# Tuning an antibody Fv against a stress responsive A/B barrel protein

The starting design is an antibody Fv set against helices and loops of a Stress responsive A/B Barrel Domain protein from Planctomycetota.

Target: MAVEHIVWVKFNDGVSEEKKAELVDGLKGLESKVPGIERFTIGKNFTDRAKGFGLGFVVTLESKEALKVYAEHPEHVKVAVELKANAELMAMDYEF

Starting design: VH: QVQLVQSGAEVKKPGSSVKVSCKASGGTFSRLVVSWVRQAPGQGLEWMGGIIPRFGTTNYAQKFQGRVTITADESTSTAYMELSSLRSEDTAVYYCARGGERSRGFTMAVWGQGTTVTVSS VL: QSVLTQPPSVSEAPRQRVTISCSGSSSNTGLNLVNWYQQLPGKAPKLLIYYDKRRPSGVSDRFSGSKSGTSASLAISGLQSEDEADYYCAALRVINNTWVFGGGTQLTVL

The two are predicted to dock like this:
């Protein structure tokens, strides 16, 4: 069964637009560097129902095993550490 | 059903190069890793490298780094492995292999028939 | 050289159970996505077990896989003469997106 890995991002106060763009570019780059990603989308929230979370991304992975590979992958870890230092994150994972 | 069909057997001299093709029919080609695995006579399986055809992303086993080049052509659903500076020790059967479908992308579920490469003077 | 250690050979009587081990070296920090392959004489390898313990459709439930720490095992129950083959484990090295095969185990059914 495939997996949707869904992440909501709320950047901390004071994070520059340049830093935000750098982090978004790092996330986009994962699709070509990490095997097992079937689809990647990322975008700004445009409604008022996300409780202040302004950016979202969705990673479609081929299986739960691929999610584990993704989570542990060095390229993902680099981006994730920097993202967590600059933002509050929420994540949800489900099979489909 | 996905099938992988490889080019025919080759006899090569030391110092030359060989390029083996692997054509996929059926299924998705672009996002699944295509691997190359060889087996010398009486020996075990040895992973050489792989490619994600959509992105051209390659990874090689350290032993073959610098001598192997793996490429793919999405328009023909064909992957290629070129091994240069051939030695007698490179005499082997060369296989291509691929994941079979969604949820099995980190496997070698589908194998080509193998291509015998003989390196002799 | 293989960083995954398998016994070179195992043998067991028909209808019995055999286990083939696959161990990571001390330089490995765990096994990721262990797969098992069967290679009959003169044939291309065949996927038997993937992602440690999953079985592709068409593979008999006499074959099972398990993994604990740095060690993985393939078990074959109800041994048949058709099971005589070489068996290979393989593991993904996530750090550099490479696969490593074990050295292979020759199974004899006596």
């Amino acid at each position: 069964m495939a997996v949707e890995h869904i992440v909501w991002v709320k950047f901390n106060d004071g994070v520059s637009e340049e830093k935000k763009a750098e982090l978004v570019d790092g996330l986009k780059g994962l699709e070509s560097k990490v095997p097992g990603i079937e689809r990647f989308t990322i975008g700004k929230n445009f409604t008022d129902r996300a409780k202040g979370f302004g950016l979202g991304f969705v990673v479609t992975l081929e299986s739960k095993e691929a999610l584990k590979v993704y989570a542990e992958h060095p390229e993902h870890v680099k981006v994730a550490v920097e993202l967590k230092a600059n933002a509050e994150l929420m994540a949800m994972d489900y099979e489909f | 059903q996905v099938q992988l069909v490889q080019s025919g057997a080759e006899v090569k001299k030391p110092g030359s190069s060989v390029k083996v093709s692997c054509k996929a029919s059926g299924g998705t080609f672009s996002r699944l890793v295509v691997s190359w695995v060889r087996q010398a006579p009486g020996q075990g399986l040895e992973w050489m490298g792989g490619i994600i055809p959509r992105f051209g992303t390659t990874n090689y086993a350290q032993k073959f780094q610098g001598r192997v080049t793996i490429t793919a052509d999405e328009s023909t659903s064909t992957a290629y492995m070129e091994l240069s500076s051939l030695r007698s020790e490179d005499t082997a059967v060369y296989y291509c292999a691929r994941g079979g479908e969604r949820s099995r992308g980190f496997t070698m579920a589908v194998w080509g028939q193998g291509t015998t490469v003989t390196v002799s003077s | 050289q293989s960083v995954l250690t398998q016994p070179p050979s195992v043998s067991e009587a028909p209808r019995q159970r055999v286990t083939i081990s696959c161990s990571g070296s001390s330089s490995n920090t765990g096994l990721n996505l262990v797969n098992w392959y069967q290679q009959l004489p003169g044939k291309a390898p065949k996927l038997l077990i993937y992602y440690d313990k999953r079985r592709p459709s068409g593979v008999s439930d006499r074959f099972s896989g398990s993994k604990s720490g740095t060690s993985a095992s393939l078990a074959i129950s109800g041994l048949q003469s058709e099971d005589e083959a070489d068996y290979y484990c393989a593991a993904l090295r996530v750090i550099n997106n490479t696969w490593v095969f074990g050295g292979g185990t020759q199974l004899t059914v006596l």

Numbering is sequential along each chain. Binder residues are marked heavy or light, and all others belong to the target.

Heavy Phe106 lies against target Pro35, Gly36, Glu62, Ala66 and Val69, and the light chain also packs around Val69. Acidic residues border this patch: Glu31 pairs with heavy Arg31, Glu38 with heavy Arg102, and Glu65 with light Arg54.

Each mutant is compared with the baseline, the best design so far. All structures and outcomes are computed predictions about the interface, not measurements.

## 1. Light Asn32Asp/Leu92Tyr/Asn97Leu

This mutant ranks lower. In the baseline's CDR-L3, light Leu92 packs against Val69 and light Asn97 hydrogen-bonds to His73. Leucine cannot form that side-chain bond, and the new aspartate may repel nearby Glu72, but the mutant's placement is too uncertain to tell.

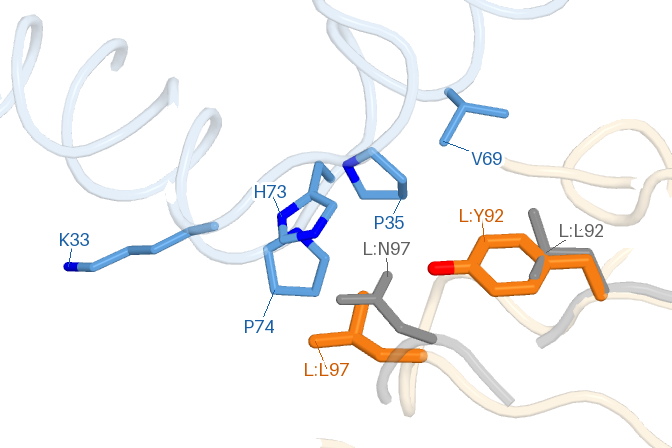
Light Asn97Leu and Leu92Tyr near target Pro35, Val69 and His73, with old side chains gray, new ones orange and target residues blue. Dashes in these pictures mark polar contacts in a single prediction; the text counts only contacts that most of the models share.

## 2. Heavy Ser103Thr and light Leu33Ala

Predicted affinity falls sharply. Heavy Ser103 only grazes Met1 and Glu62, whereas light Leu33 in CDR-L1 rests on Glu65 and Val69. Alanine may cover that surface poorly, though no reliable model shows the new contacts.

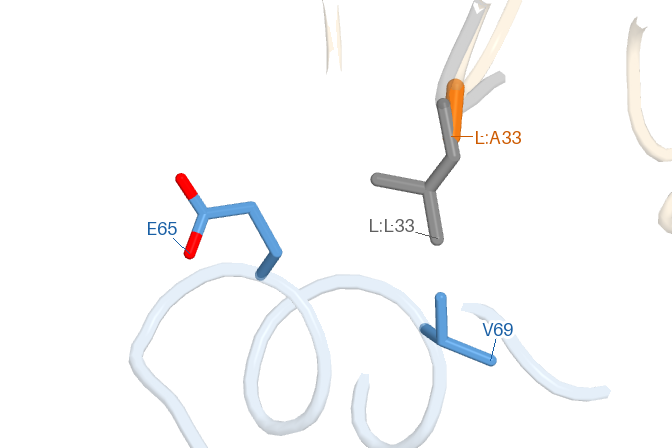
Light Leu33Ala, overlaid on the baseline pose, beside target Glu65 and Val69.

## 3. Heavy Gly105Tyr/Phe106Asn and light Leu33Ala

The modelled interaction gets much weaker, with no dependable arrangement emerging. The changes add bulk where the heavy Gly105 backbone bonds to Glu62, shorten light Leu33 and swap the central ring of CDR-H3 for an amide. Asparagine probably suits the nonpolar Pro35 and Val69 poorly.

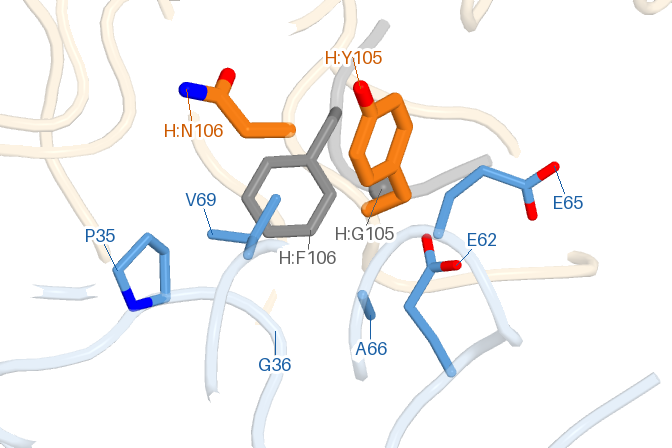
Heavy Phe106Asn and Gly105Tyr, overlaid on the baseline pose, among target Pro35, Glu62 and Val69.

## 4. Light Leu33Phe/Tyr51Leu/Arg54Leu

Predicted binding is far weaker. In CDR-L2, light Tyr51 hydrogen-bonds to Glu62 and light Arg54 forms a salt bridge with Glu65. Leucines can supply neither, a plausible cost, but the uncertain structure leaves the added phenylalanine's role open.

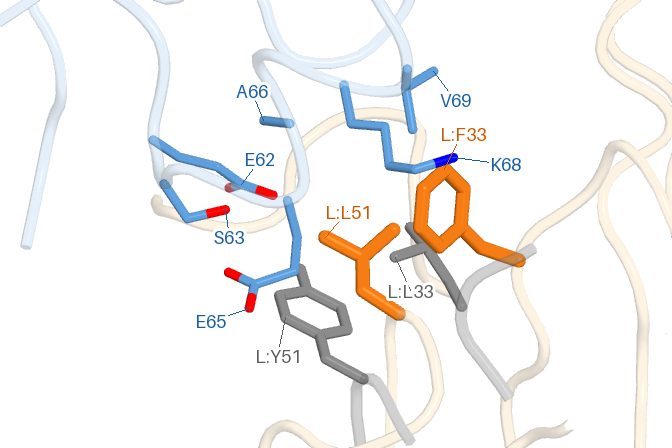
Light Tyr51Leu and Leu33Phe near target Glu62, Glu65 and Val69.

## 5. Heavy Phe106Leu and light Tyr51Asn/Ile95Thr

The mutant ranks much lower and cannot be placed reliably. Each change shrinks a packing side chain: heavy Phe106 on the central patch, light Tyr51 on Glu65 and light Ile95 on Pro74. Lost surface coverage is a likely cause.

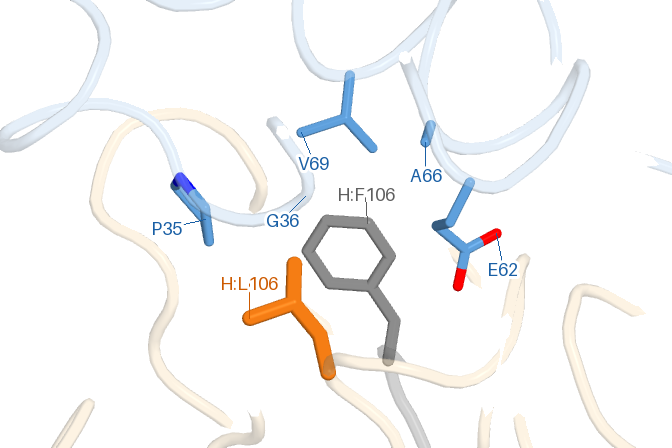
Heavy Phe106Leu, overlaid on the baseline pose, with target Pro35, Ala66 and Val69.

## 6. Heavy Ser103Ala/Gly105Ser

Predicted affinity rises, and both CDR-H3 changes enter the baseline. Heavy Ser105 keeps glycine's backbone bond to Glu62 and adds hydrogen bonds to that glutamate and the Gly36 backbone. Heavy Ala103 makes no lasting contact, while heavy Arg104 gains a salt bridge with Glu38. A small hydroxyl seems well suited to heavy position 105, although neither change is tested alone.

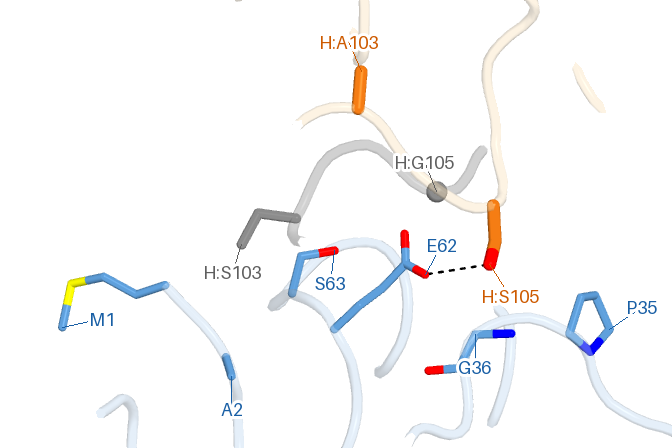
Heavy Gly105Ser and Ser103Ala near target Met1, Gly36 and Glu62.

## 7. Light Leu33Ile/Leu92Ile/Val94Leu

Predicted binding is much weaker. In the baseline, light Leu33 meets Glu65, light Leu92 brushes Val69 and light Val94 sits on Glu72. All stay hydrophobic, suggesting that shape matters, but there is no trustworthy structure to explain the loss.

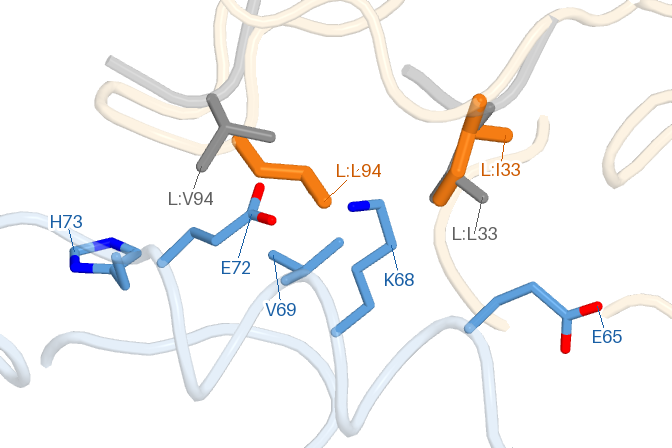
Light Val94Leu and Leu33Ile, overlaid on the baseline pose, with target Glu65, Val69 and Glu72.

## 8. Light Tyr51Phe/Leu92Ala

This pair ranks far lower, and its binding geometry is unresolved. Phenylalanine keeps the ring that lies on Glu65 but lacks the hydroxyl that bonds to Glu62. Alanine shortens a side chain near Val69, so either change could contribute.

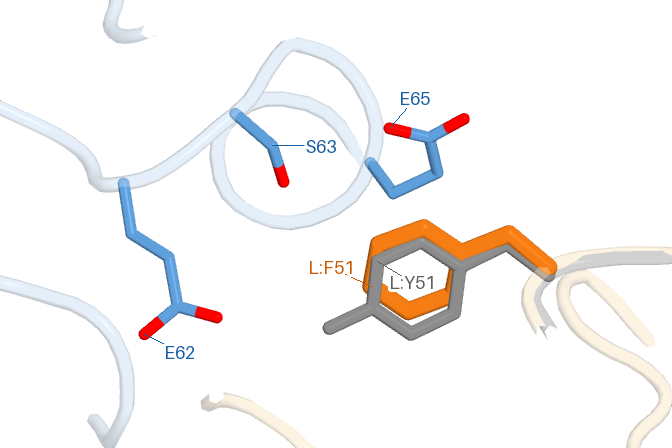
Light Tyr51Phe, overlaid on the baseline pose, beside target Glu62, Ser63 and Glu65.

## 9. Heavy Arg31Ser and light Ile95Thr

Predicted affinity falls steeply. The salt bridge from heavy Arg31 in CDR-H1 to Glu31 disappears, as does light Ile95's faint contact with Pro74. The Fv shifts and heavy Arg54 takes over Glu31, but heavy Ile52 leaves Pro35 and light Val94 leaves Glu72. The replacement charge pair apparently cannot offset these losses.

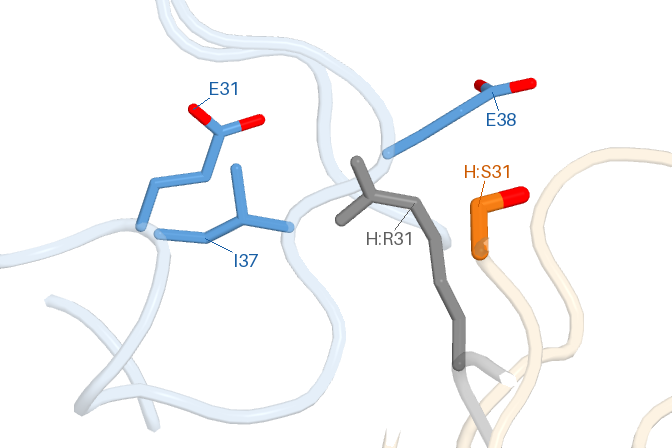
Heavy Arg31Ser near target Glu31, Ile37 and Glu38.

## 10. Heavy Arg104Asn and light Asn32Phe

The modelled interaction gets stronger, making this the baseline. Light Asn32 scarcely reaches Lys68 and Glu72, whereas phenylalanine packs against Lys68 and Val69. Heavy Asn104 gives up the Glu38 salt bridge and only skims Glu62, where heavy Ala103 now packs. The added nonpolar contact may outweigh the lost charge pair, though the changes' effects cannot be separated.

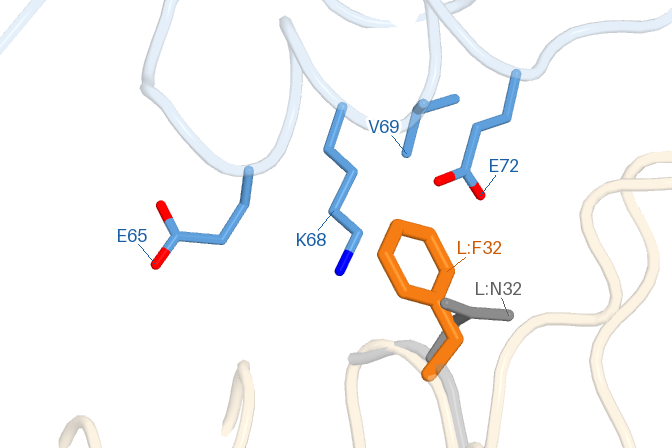
Light Asn32Phe beside target Lys68, Val69 and Glu72.

## 11. Light Leu33Pro/Asn97Ser

The result ranks far lower. In the baseline, light Leu33 lies on Glu65, while light Asn97 is at the fringe of Pro35 and His73. Proline restricts the backbone and serine shortens the reach, but without a settled structure the contacts do not explain the drop.

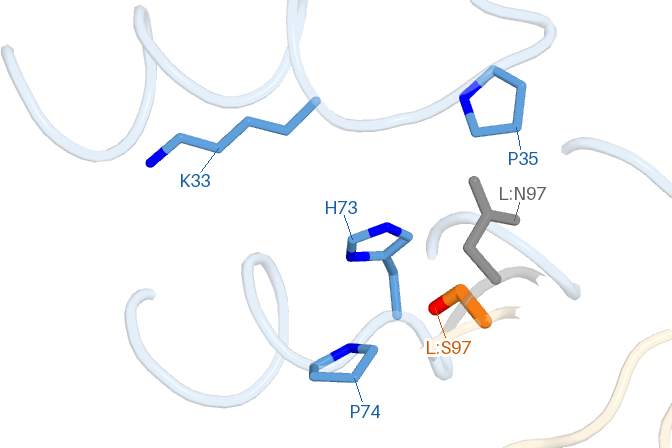
Light Asn97Ser, overlaid on the baseline pose, near target Lys33, Pro35 and His73.

## 12. Heavy Phe55Arg and light Asn97Ser

Predicted binding is far weaker. Heavy Phe55 in CDR-H2 covers Glu31 and Ser32. Arginine could pair with that glutamate, but no credible complex emerges. This mutant shares light Asn97Ser with the previous one, which casts suspicion on the serine without isolating it.

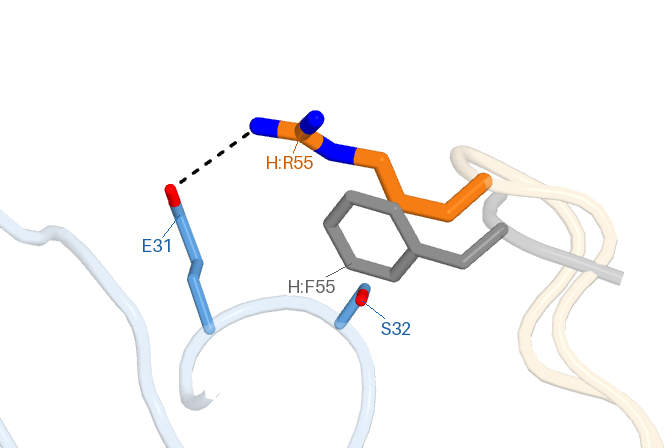
Heavy Phe55Arg beside target Glu31 and Ser32.

## 13. Heavy Phe55Ser/Thr57Ser

Predicted affinity falls. Heavy Ser55 loses the ring's packing on Glu31 but hydrogen-bonds to the Ser32 backbone, taking over from heavy Thr57, whose replacement merely grazes Lys33. Heavy Arg31 gains a bond to the Glu38 backbone, and heavy Ile52 gains packing on Lys33 and Val34, apparently too little compensation.

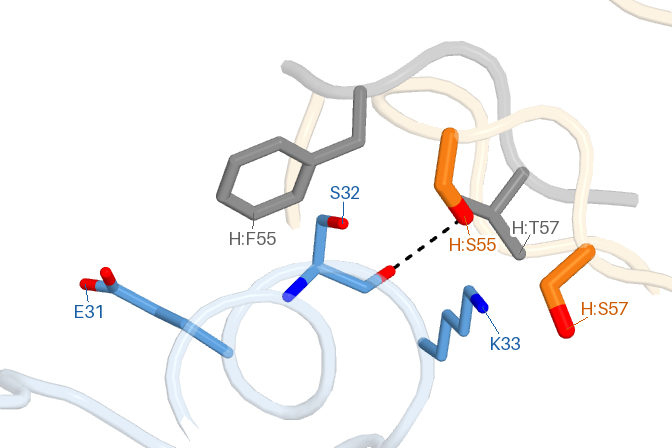
Heavy Phe55Ser and Thr57Ser near target Glu31, Ser32 and Lys33.

## 14. Heavy Phe55His/Thr57Ile and light Leu33Asn

The modelled interaction gets far weaker. Isoleucine lacks the hydroxyl that bonds to the Ser32 backbone, and more polar side chains replace those lying on Glu31 and Glu65. Any of these could matter, as the new contacts are unresolved.

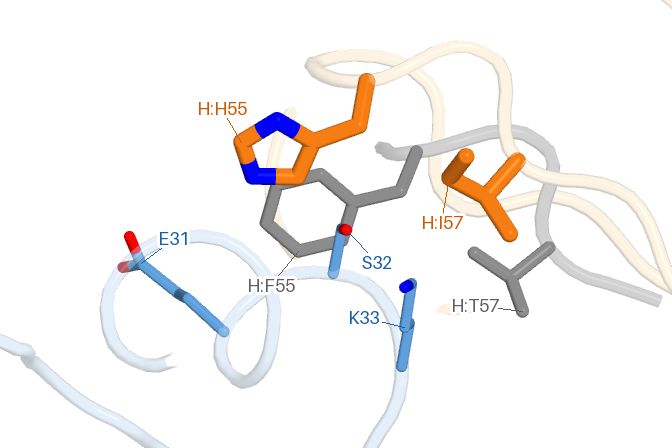
Heavy Phe55His and Thr57Ile with target Glu31, Ser32 and Lys33.

## 15. Heavy Phe55Tyr/Ala103Leu

This mutant ranks much lower. Both changes enlarge residues already against the target, heavy Phe55 at Glu31 and Ser32, and heavy Ala103 at Glu62. Crowding is possible, but no firm structure confirms it.

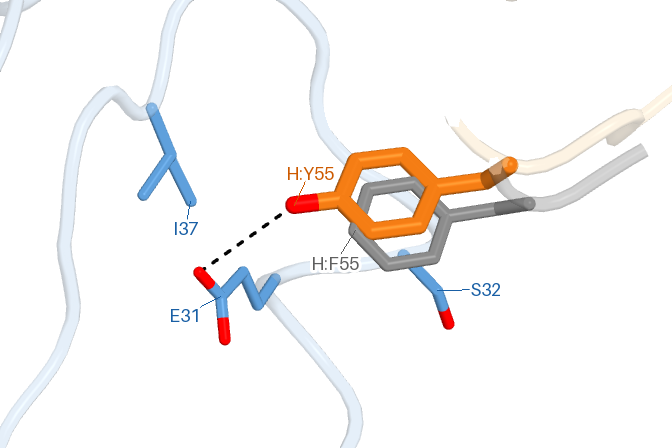
Heavy Phe55Tyr near target Glu31, Ser32 and Ile37.

## 16. Heavy Asn104Val/Phe106Val

Predicted affinity falls a long way, and the Fv finds no convincing position. Heavy Asn104 has only marginal contact with Glu62, so the likelier cause is that valine cannot span Pro35, Gly36, Ala66 and Val69 as heavy Phe106 does.

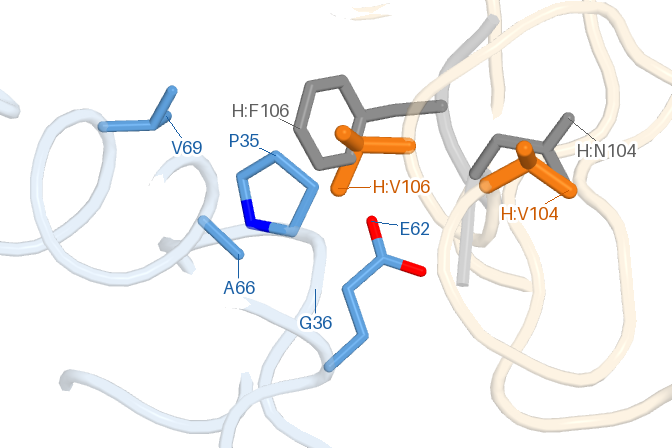
Heavy Phe106Val and Asn104Val, overlaid on the baseline pose, among target Pro35, Glu62 and Val69.

## 17. Heavy Phe55Arg and light Leu33Pro/Arg93Gln

Predicted binding is stronger, and all three changes are kept. Heavy Arg55 replaces the ring's packing with a salt bridge to Glu31, and light Pro33 rests on Val69 where leucine met Glu65. Light position 93 makes no persistent contact before or after.

The Fv shifts: heavy Asn104 bonds through its backbone to Glu62, and heavy Ser105 engages Pro35 and the Gly36 backbone. Meanwhile heavy Ile52, Thr57 and Ala103 release target Pro35, Ser32 and Glu62, respectively. Both heavy Phe55Arg and light Leu33Pro rank far lower when paired with light Asn97Ser, so a poor combination need not rule out its parts.

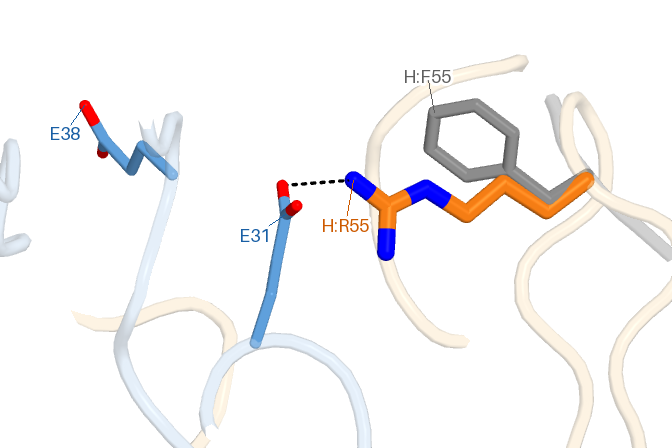
Heavy Phe55Arg near target Glu31 and Glu38, with the previous binder overlaid on the new pose.

## What this target wants from a binder

Mutant 17 is the best overall and ranks far higher than the start, with a confidently predicted interface. It carries heavy Phe55Arg/Ser103Ala/Arg104Asn/Gly105Ser and light Asn32Phe/Leu33Pro/Arg93Gln.

Final design: VH: QVQLVQSGAEVKKPGSSVKVSCKASGGTFSRLVVSWVRQAPGQGLEWMGGIIPRRGTTNYAQKFQGRVTITADESTSTAYMELSSLRSEDTAVYYCARGGERANSFTMAVWGQGTTVTVSS VL: QSVLTQPPSVSEAPRQRVTISCSGSSSNTGLFPVNWYQQLPGKAPKLLIYYDKRRPSGVSDRFSGSKSGTSASLAISGLQSEDEADYYCAALQVINNTWVFGGGTQLTVL

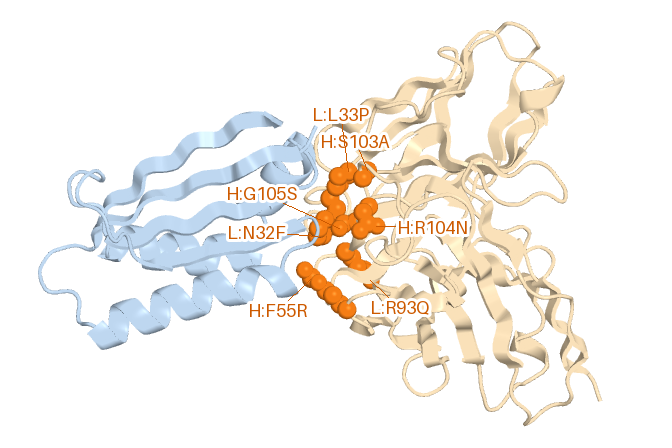
The final complex, with the target pale blue, the binder pale orange and side chains that differ from the start as orange spheres.

The predictions favor nonpolar cover over target Pro35 and Val69, supplied by aromatic heavy Phe106 and light Phe32 with support from light Pro33 and light Leu92. Around that core they favor polar partners: arginines at heavy 55 and light 54 for Glu31 and Glu65, and a small hydroxyl at heavy 105 for Gly36 and Glu62. Light Tyr51 ends up hydrogen-bonded to Ser63, and light Asn97 to His73 and the Lys33 backbone.

They disfavor shrinking heavy Phe106 or replacing light Tyr51, Leu92 or Asn97, since every mutant doing so ranks lower. Because the changes all come in groups, these preferences are firmer for combinations than for single residues.